Interviewer: Which surface does this 69-residue minibinder cover on its target, the 8-oxo-dGTP diphosphatase from an unclassified Bacteriovorax?

The target sequence, possibly one domain of the protein: MTKIAKRISIVIPFKIDEQGLSLYVQLRREDGPLDGLWEFPGGKIEIGEAPEFSALREFEEEVGLKLGPEDLTHFSTYDFAYEDRSLVFFIYTLDLNKKSDMKHGLSEQKITWESAKNDVESANIPEANKHFLMQFIEFKKSQLGMN

The starting binder: ELDVKVLKLFVFPYDGNYYVYVIYGPKGSDDPNNSKVSNFEVDEKDLDKALKKYKKYAAPDAKFYIIED

Backbone model:
């Protein structure tokens, strides 16, 4: 039996250095249980819309800055059961080390490599985000040879 | 011809047709950053052909989803 699912695009804006990972988030405003949590730019993929284009559109709408496809890297997809529905996240990343002059207005959250698990668990972010964020952190640690 | 494997596939109904999203990567790697997304629209007659085609390239633990809105 197929459950109801929503398609969500996400952009993880990040900077990376020797100490850890800086993530760039915005405050979620809604009438519901996720109000007041921090989240990455993104939203519901519209009917007929490719996930990459949804990510670009949502970023421009929410952050006010226009990106091109060359600015985004596809990271992964993530399936998450949330309440009485399933969500599918199409996850893209934006390397702000490569766009150091961008004035985005997003809030910075720092994750240190040594305490990453605790930093993510204690972060005031939606549960689904904690899961795919841990995947992203572990991937970056692997790229840097820190396992 | 291409040395790839399908990791996930999603089918979303839309206005009498279907959008298909194929997440694929090179054989021999499970690295998420080596994955890519291909997407296309098909009608019902071509959907079954597309699914059979991509199932031949599926990784052993690949997930194929039919999504309802």
């Amino acid at each position: 039996m197929t459950k109801i699912a929503k398609r969500i695009s996400i952009v993880i804006p990040f900077k990376i250095d020797e100490q850890g990972l800086s993530l760039y988030v915005q405050l979620r405003r809604e009438d519901g249980p996720l109000d007041g949590l921090w989240e990455f730019p993104g939203g519901k993929i519209e009917i007929g819309e490719a996930p990459e284009f949804s990510a670009l559109r949502e970023f421009e709408e929410e952050v006010g800055l226009k990106l091109g496809p060359e600015d985004l890297t596809h990271f992964s997809t993530y399936d998450f059961a949330y309440e009485d529905r399933s969500l599918v996240f199409f996850i893209y990343t934006l390397d702000l080390n490569k766009k150091s002059d961008m004035k985005h207005g997003l809030s910075e959250q720092k994750i240190t490599w040594e305490s990453a698990k605790n930093d993510v668990e204690s972060a005031n972010i939606p549960e689904a985000n904690k899961h795919f964020l841990m995947q992203f952190i572990e991937f970056k640690k692997s790229q840097l040879g820190m396992n | 011809e291409l040395d790839v494997k399908v990791l996930k596939l999603f089918v979303f109904p839309y206005d009498g047709n279907y959008y298909v999203y194929v997440i694929y990567g090179p054989k021999g790697s499970d690295d998420p950053n080596n994955s890519k997304v291909s997407n296309f629209e098909v009608d019902e007659k071509d959907l079954d052909k597309a699914l059979k085609k991509y199932k031949k390239y599926a990784a052993p633990d690949a997930k194929f989803y039919i999504i309802e809105d």

Designer: It lies across the target's strands around Arg7, His74, Thr77, Asp79, Val88 and Phe90, reaching the loop at Ile47 and Gly48 and a helix carrying Phe139. Nothing here is measured: the structures and all effects on binding are computed.

Interviewer: Each design changes the template, the best binder so far. Is N33Y worth pursuing?

Designer: Yes, it's predicted to bind better, and becomes the template. Asn33, in a binder loop, rests only on target Phe139. Tyrosine also reaches target Phe75 and Gln135, and its broad ring probably suits that aromatic patch.

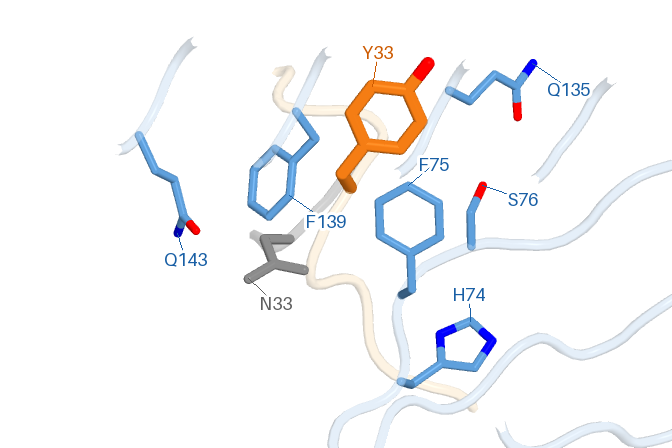
N33Y beside target Phe75, Gln135 and Phe139, with the old side chain gray, the new one orange and target residues blue. Only one of the repeated predictions is pictured each time, with dashes for its possible hydrogen bonds; the text goes by what most predictions agree on, which may be fewer bonds.

Interviewer: Do K8I and F10N sacrifice binding strength?

Designer: Yes, the predicted loss is large. On the binder's first strand, Lys8 hydrogen bonds to target Thr77, and Phe10 lies against target Val88. The variant has no reliable placement. Isoleucine's side chain cannot hydrogen bond and asparagine offers little nonpolar surface, so either could be responsible.

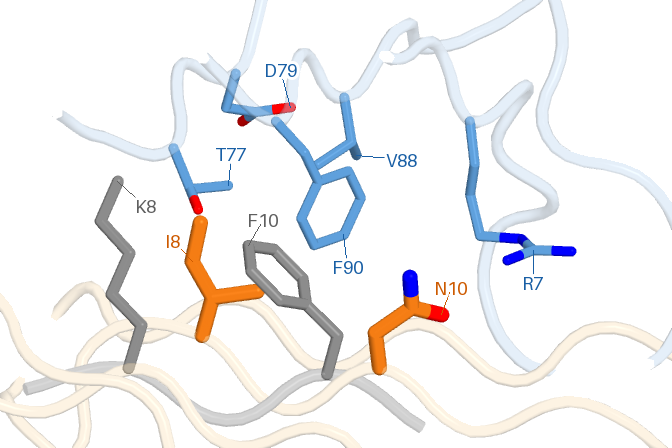
K8I and F10N with target Thr77, Asp79 and Val88.

Interviewer: What would you expect from Y33F, S35I and K36R?

Designer: Probably weaker binding. The binder's loop loses the Tyr33 hydroxyl and that of Ser35, a residue that hydrogen bonds to target His74. Lys36, on the third strand, only grazes that histidine. Losing Ser35's polar side chain is a plausible cause, but the new pose is too uncertain to tell.

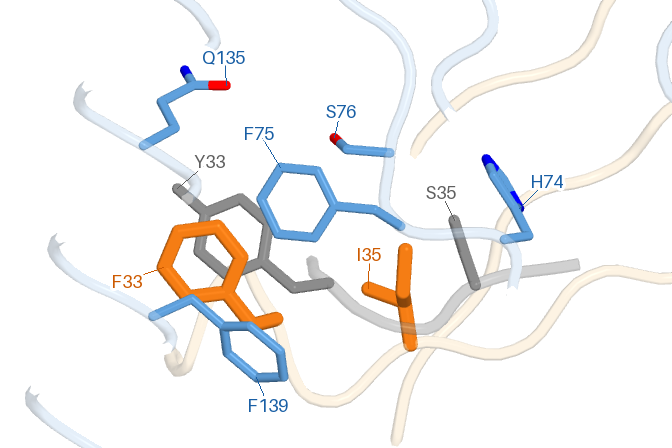
Y33F and S35I with target His74, Phe75 and Phe139.

Interviewer: Is a design with F10Y and I23V worth taking further?

Designer: Yes, modelled binding improves, and both enter the template. Tyr10 keeps phenylalanine's contact with target Val88 and adds hydrogen bonds to target Thr77 and Asp79. On the second strand, Ile23 sits against Thr77, which the smaller valine just brushes. The new hydroxyl is the likelier contributor, though neither change appears alone.

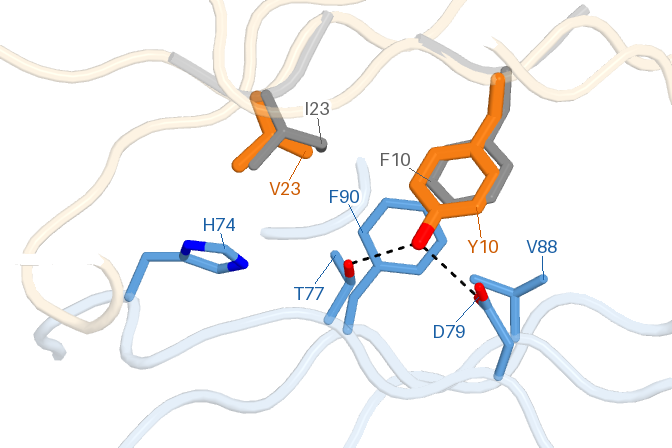
F10Y and I23V with target Thr77, Asp79 and Val88.

Interviewer: Do K8N, Y33D and N39A cost any strength?

Designer: Yes, a great deal in the prediction, which finds no dependable pose. Asparagine may be too short to replace Lys8 at target Thr77, aspartate puts charge where Tyr33 meets target phenylalanines, and alanine trims third-strand Asn39, which touches target Ala50. Their effects can't be separated.

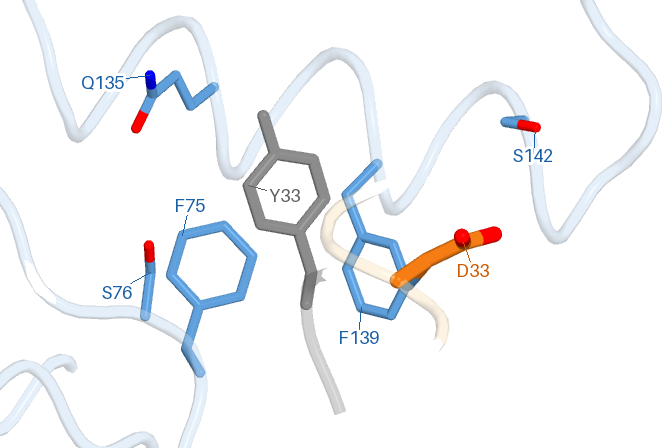
Y33D with target Phe75, Ser76 and Phe139.

Interviewer: What should V4I and E44K do to binding, if anything?

Designer: Probably weaken it. Neither position, on the binder's first strand and its helix, holds a steady target contact before or after. Yet the binder shifts, with Tyr14 leaving target Ile47 and Tyr19 leaving target Gly48. Local contacts don't explain why.

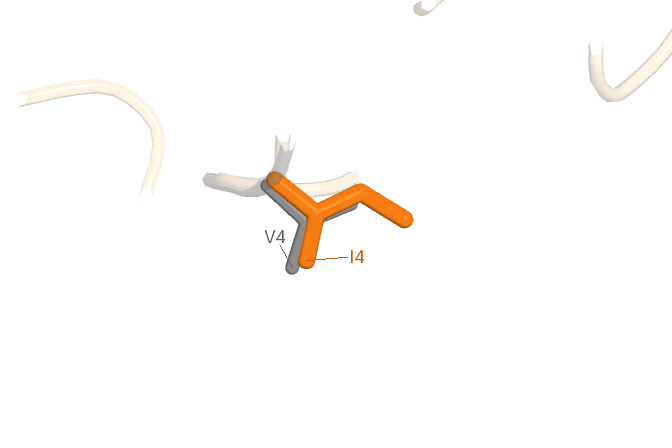
V4I, with no target residue close enough to draw.

Interviewer: Are V11A and N39H worth pursuing?

Designer: Not for binding, which is predicted to stay about the same, so the template stands. Position 11, on the first strand, makes no lasting target contact either way. His39 rests on target Ala50 as asparagine does, although binder Ile67 loses touch with target Ala5.

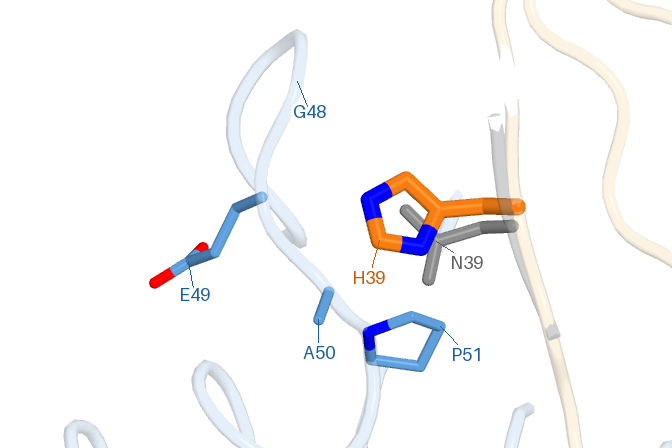
N39H with target Ala50 and Pro51.

Interviewer: Is strength sacrificed with P26A and Y65K?

Designer: Yes, predicted binding falls sharply. On the fourth strand, Tyr65's hydrogen bond and packing with target Asp79 give way to a salt bridge. Second-strand position 26 has no steady target contact, but proline restrains a backbone, so replacing it might matter indirectly. The pose moves, and I can't assign the loss to either change.

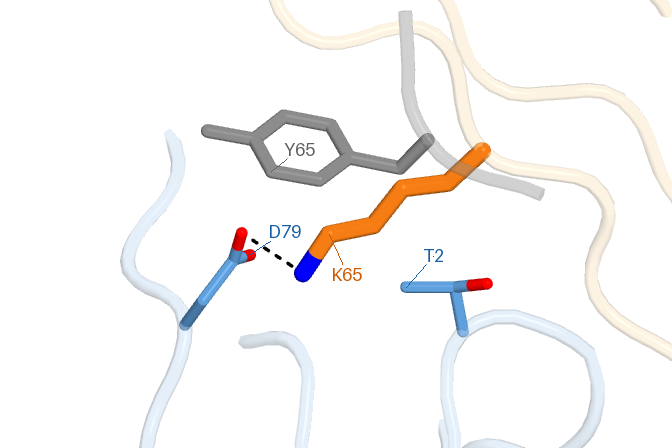
Y65K with target Asp79.

Interviewer: What do you expect of Y19R and Y21F?

Designer: Probably much weaker binding, with no convincing pose. Both sit on the second strand. Tyr19 covers target Ile47 and Gly48, while Tyr21 lies against target Arg7, Pro51 and Phe90 and hydrogen bonds to that arginine. Phenylalanine can't make that bond, and Arg19 may bring positive charge too near Arg7.

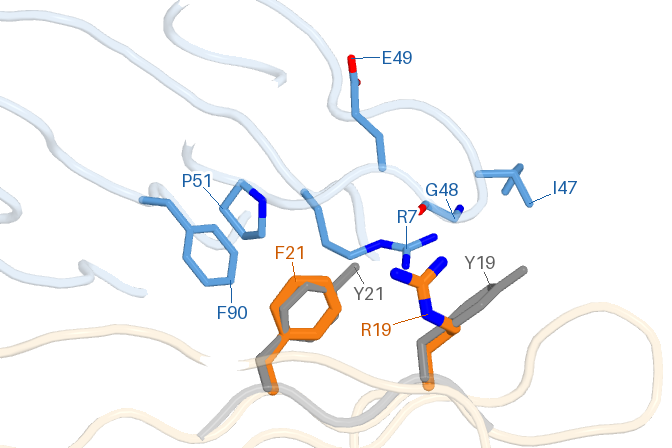
Y19R and Y21F with target Arg7, Ile47, Pro51 and Phe90.

Interviewer: Is the design with Y21H, K36L and E68D worth pursuing?

Designer: No, it's predicted to bind far worse. His21 keeps target Phe90 but gives up Arg7 and Pro51, bonding to target Thr77 instead. As the binder shifts, Lys8 and Tyr10 each lose a hydrogen bond to that threonine. Lys36 and Glu68, near the binder's end, have only glancing contacts to lose, so I suspect the smaller ring at 21.

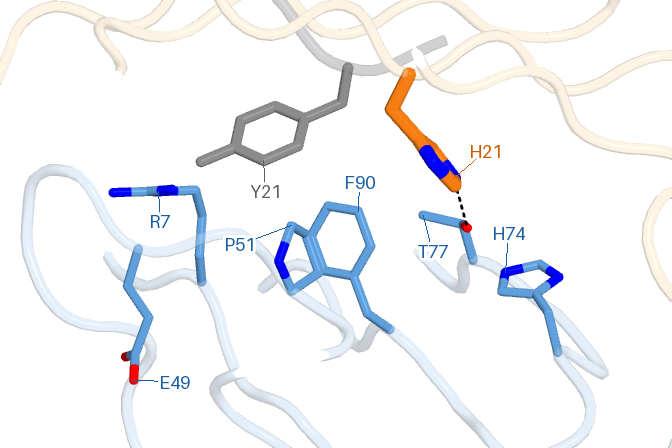
Y21H with target Arg7, Pro51, Thr77 and Phe90.

Interviewer: Do Y10I, F12Y and Y19K give up strength?

Designer: Yes, heavily, according to the model, which cannot place this binder with confidence. Isoleucine can't reproduce Tyr10's bonds to target Thr77 and Asp79. First-strand Phe12, which rests on target Arg7 and Val88, gains a hydroxyl that may not fit, and lysine replaces the ring by target Ile47. Any could contribute.

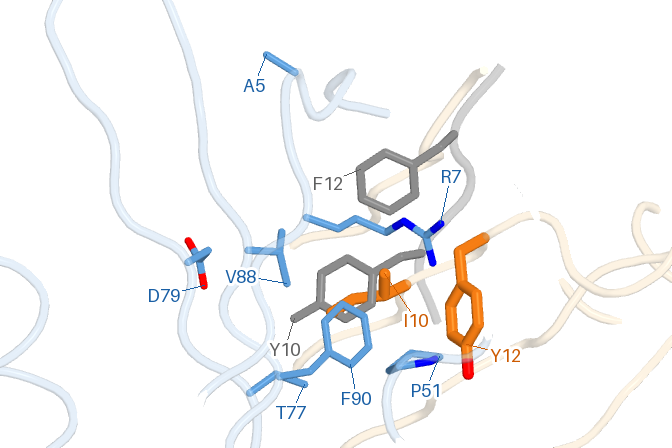
Y10I and F12Y with target Arg7, Thr77, Asp79 and Val88.

Interviewer: How would Y33D, N34G and A59S affect binding?

Designer: They'd probably weaken it greatly. Asp33 only skims target Phe75, abandoning tyrosine's contacts with target Ser76, Gln135 and Phe139, and the pose shifts. Position 34 touches lightly either way, though glycine could loosen the loop. Position 59, in another loop, has no steady contact. The lost ring seems the likeliest cause.

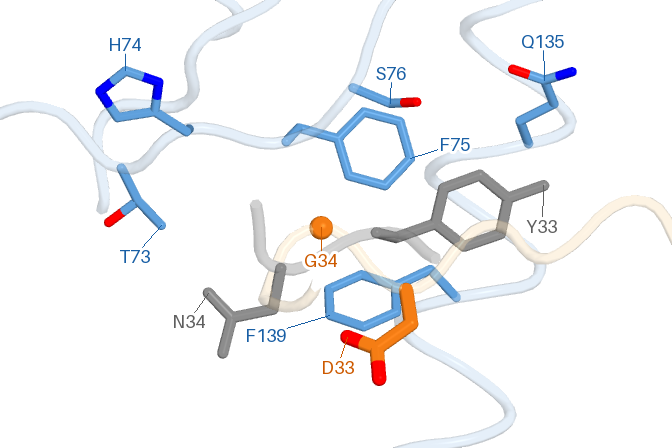
Y33D and N34G with target Phe75, Gln135 and Phe139.

Interviewer: Are K8Q, Y21F and V23E worth pursuing together?

Designer: No, expected binding is far worse, and the pose is unresolved. The binder loses Lys8's charge beside target Thr77 and Tyr21's hydroxyl at target Arg7. Glutamate also crowds a charge into Val23's place near target His74 and Thr77, where shedding water could be costly.

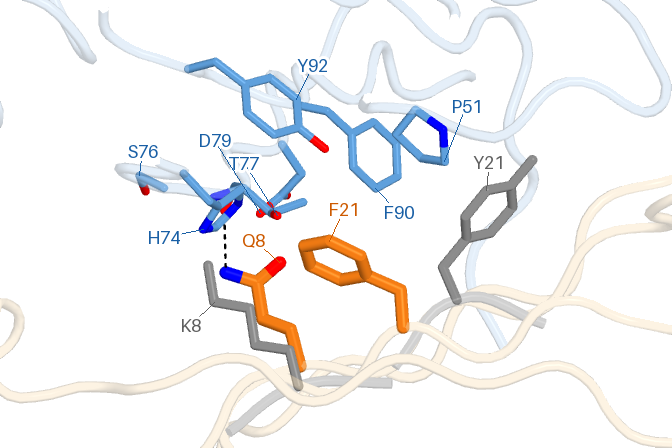
K8Q and Y21F with target Pro51, Thr77 and Phe90.

Interviewer: Does Y33N alone sacrifice strength?

Designer: Yes, predicted binding weakens. Restoring asparagine keeps target Phe139 but drops Phe75, Ser76 and Gln135. As a single change, it supports the idea that the larger ring earns its place by covering that patch.

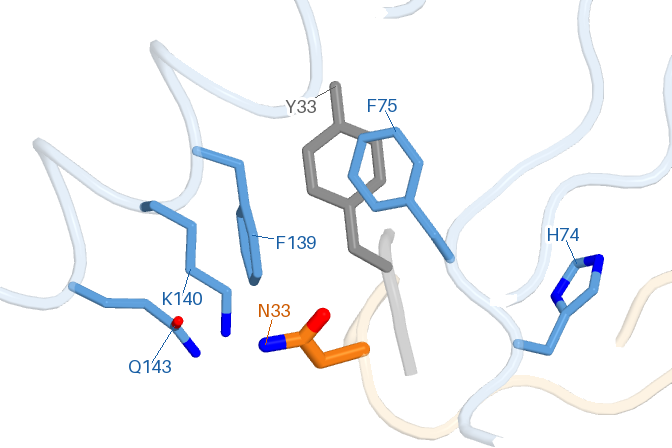
Y33N with target Phe75 and Phe139.

Interviewer: What would you expect Y10H, V23S and D69Y to do?

Designer: Probably weaken binding considerably, and no trustworthy pose emerges. Histidine may not span target Thr77, Asp79 and Val88 as Tyr10 does. Serine makes position 23 smaller and polar, while the binder's terminal Asp69 has only a faint contact with target Lys3 to lose.

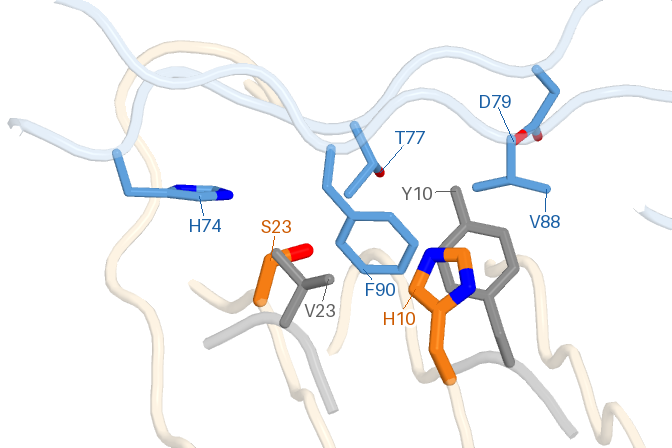
Y10H and V23S with target Thr77, Asp79 and Val88.

Interviewer: Is D61N worth pursuing?

Designer: No, computed binding is far worse. Neither residue at this loop position steadily contacts the target, yet the binder shifts, parting Tyr10 from its packing on target Asp79 and Tyr14 from target Ile47. The contacts offer no direct explanation.

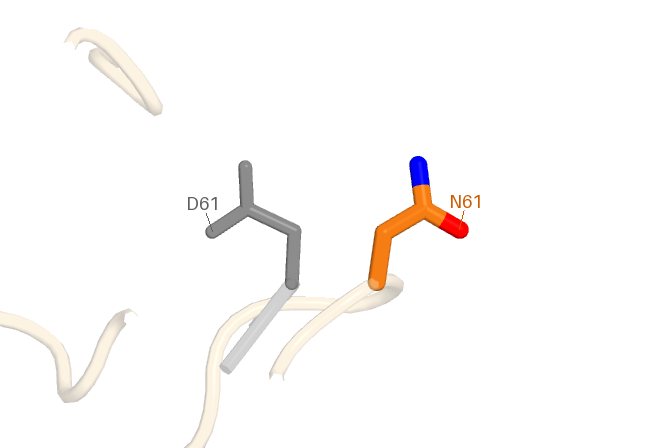
D61N, with no target residue close enough to draw.

Interviewer: Do V4I, D31N and N39H sacrifice strength?

Designer: No, predicted strength improves, and all three join the template. Their own contacts hardly differ: position 4 has none that persist, loop position 31 grazes target Phe139, and 39 stays on target Ala50. However, binder Asn34 now settles against target Thr73 and Phe139. Removing the nearby charge at 31 might allow that, but no design isolates it.

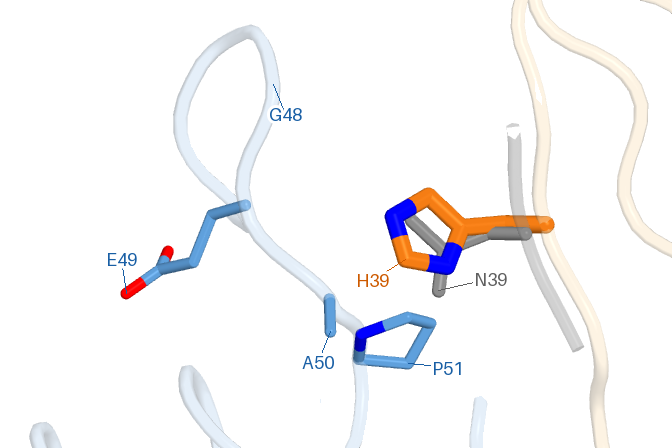
N39H with target Gly48, Ala50 and Pro51.

Interviewer: What do you expect from V23T and S35L?

Designer: Probably a large drop in binding. Ser35 hydrogen bonds to target His74 through both backbone and side chain. Leucine loses those bonds and merely brushes target Ser76, while Thr23 loses valine's light contacts. The binder shifts, perhaps because its loop needs a small polar residue at 35.

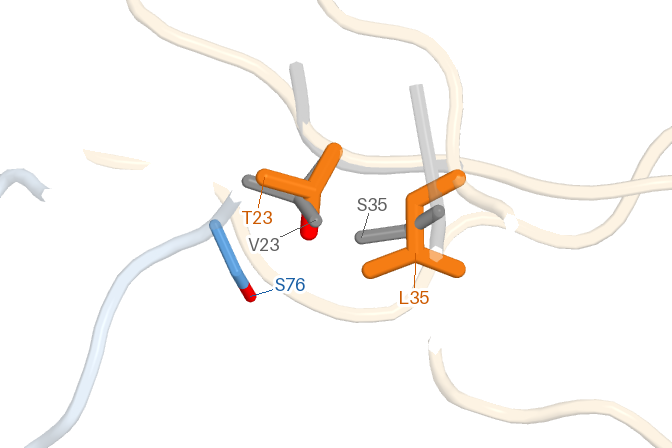
V23T and S35L with target Ser76.

Interviewer: Is a design with Y19L and Y65K worth pursuing?

Designer: Yes, it's predicted to bind better, and both are kept. Lys65 replaces tyrosine's hydrogen bond and packing with a salt bridge to target Asp79. Leu19 gives up tyrosine's bond to the backbone of target Gly48 and only grazes Arg7, while binder Tyr33 loses target Gln135. The charge pairing may help, but it also appears in the poor design with P26A, so it can't take the credit alone.

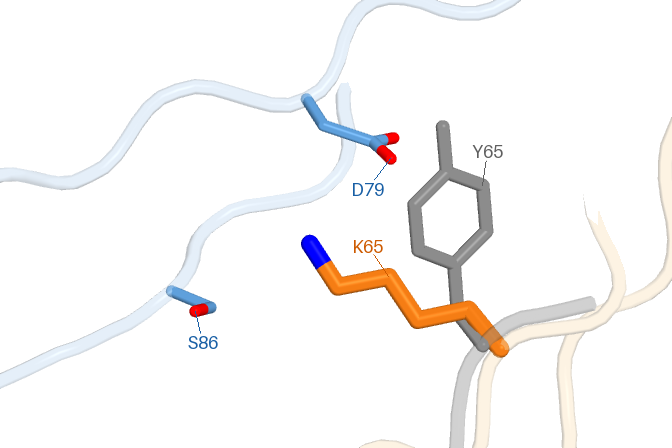
Y65K with target Asp79 and Ser86.

Interviewer: Which design comes out best overall?

Designer: That one, carrying V4I, F10Y, Y19L, I23V, D31N, N33Y, N39H and Y65K. Its predicted binding is far better than the starting binder's, with a confidently modelled interface.

Its sequence: ELDIKVLKLYVFPYDGNYLVYVVYGPKGSDNPYNSKVSHFEVDEKDLDKALKKYKKYAAPDAKFKIIED

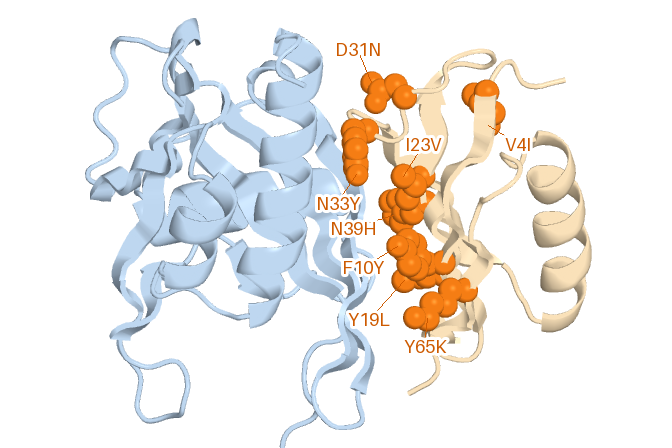
The final complex, with the target pale blue, the binder pale orange and side chains that differ from the start as orange spheres.

Interviewer: So what does this target want from a binder?

Designer: The predictions favor rings that combine packing with hydrogen bonding: binder Tyr10 at target Thr77, Asp79 and Val88, and Tyr21 at target Arg7, Pro51 and Phe90. The best-isolated preference is for Tyr33 over asparagine against target Phe75 and Phe139.

Around those, they favor a long, positive Lys8 at target Thr77 and a small, polar Ser35 at target His74, and they accommodate Lys65 opposite target Asp79. Binder Phe12, Tyr14, Val37 and Ile67 add nonpolar cover, while Asn34 pairs its backbone with target Phe75.

They discourage smaller side chains at binder positions 8, 10, 21 and 33, bulky nonpolar ones at 35, polar ones at 23 and positive charge at 19, although most of that evidence comes from combined changes. They also favor keeping Asp61, so even a position without a steady target contact is not necessarily free to change.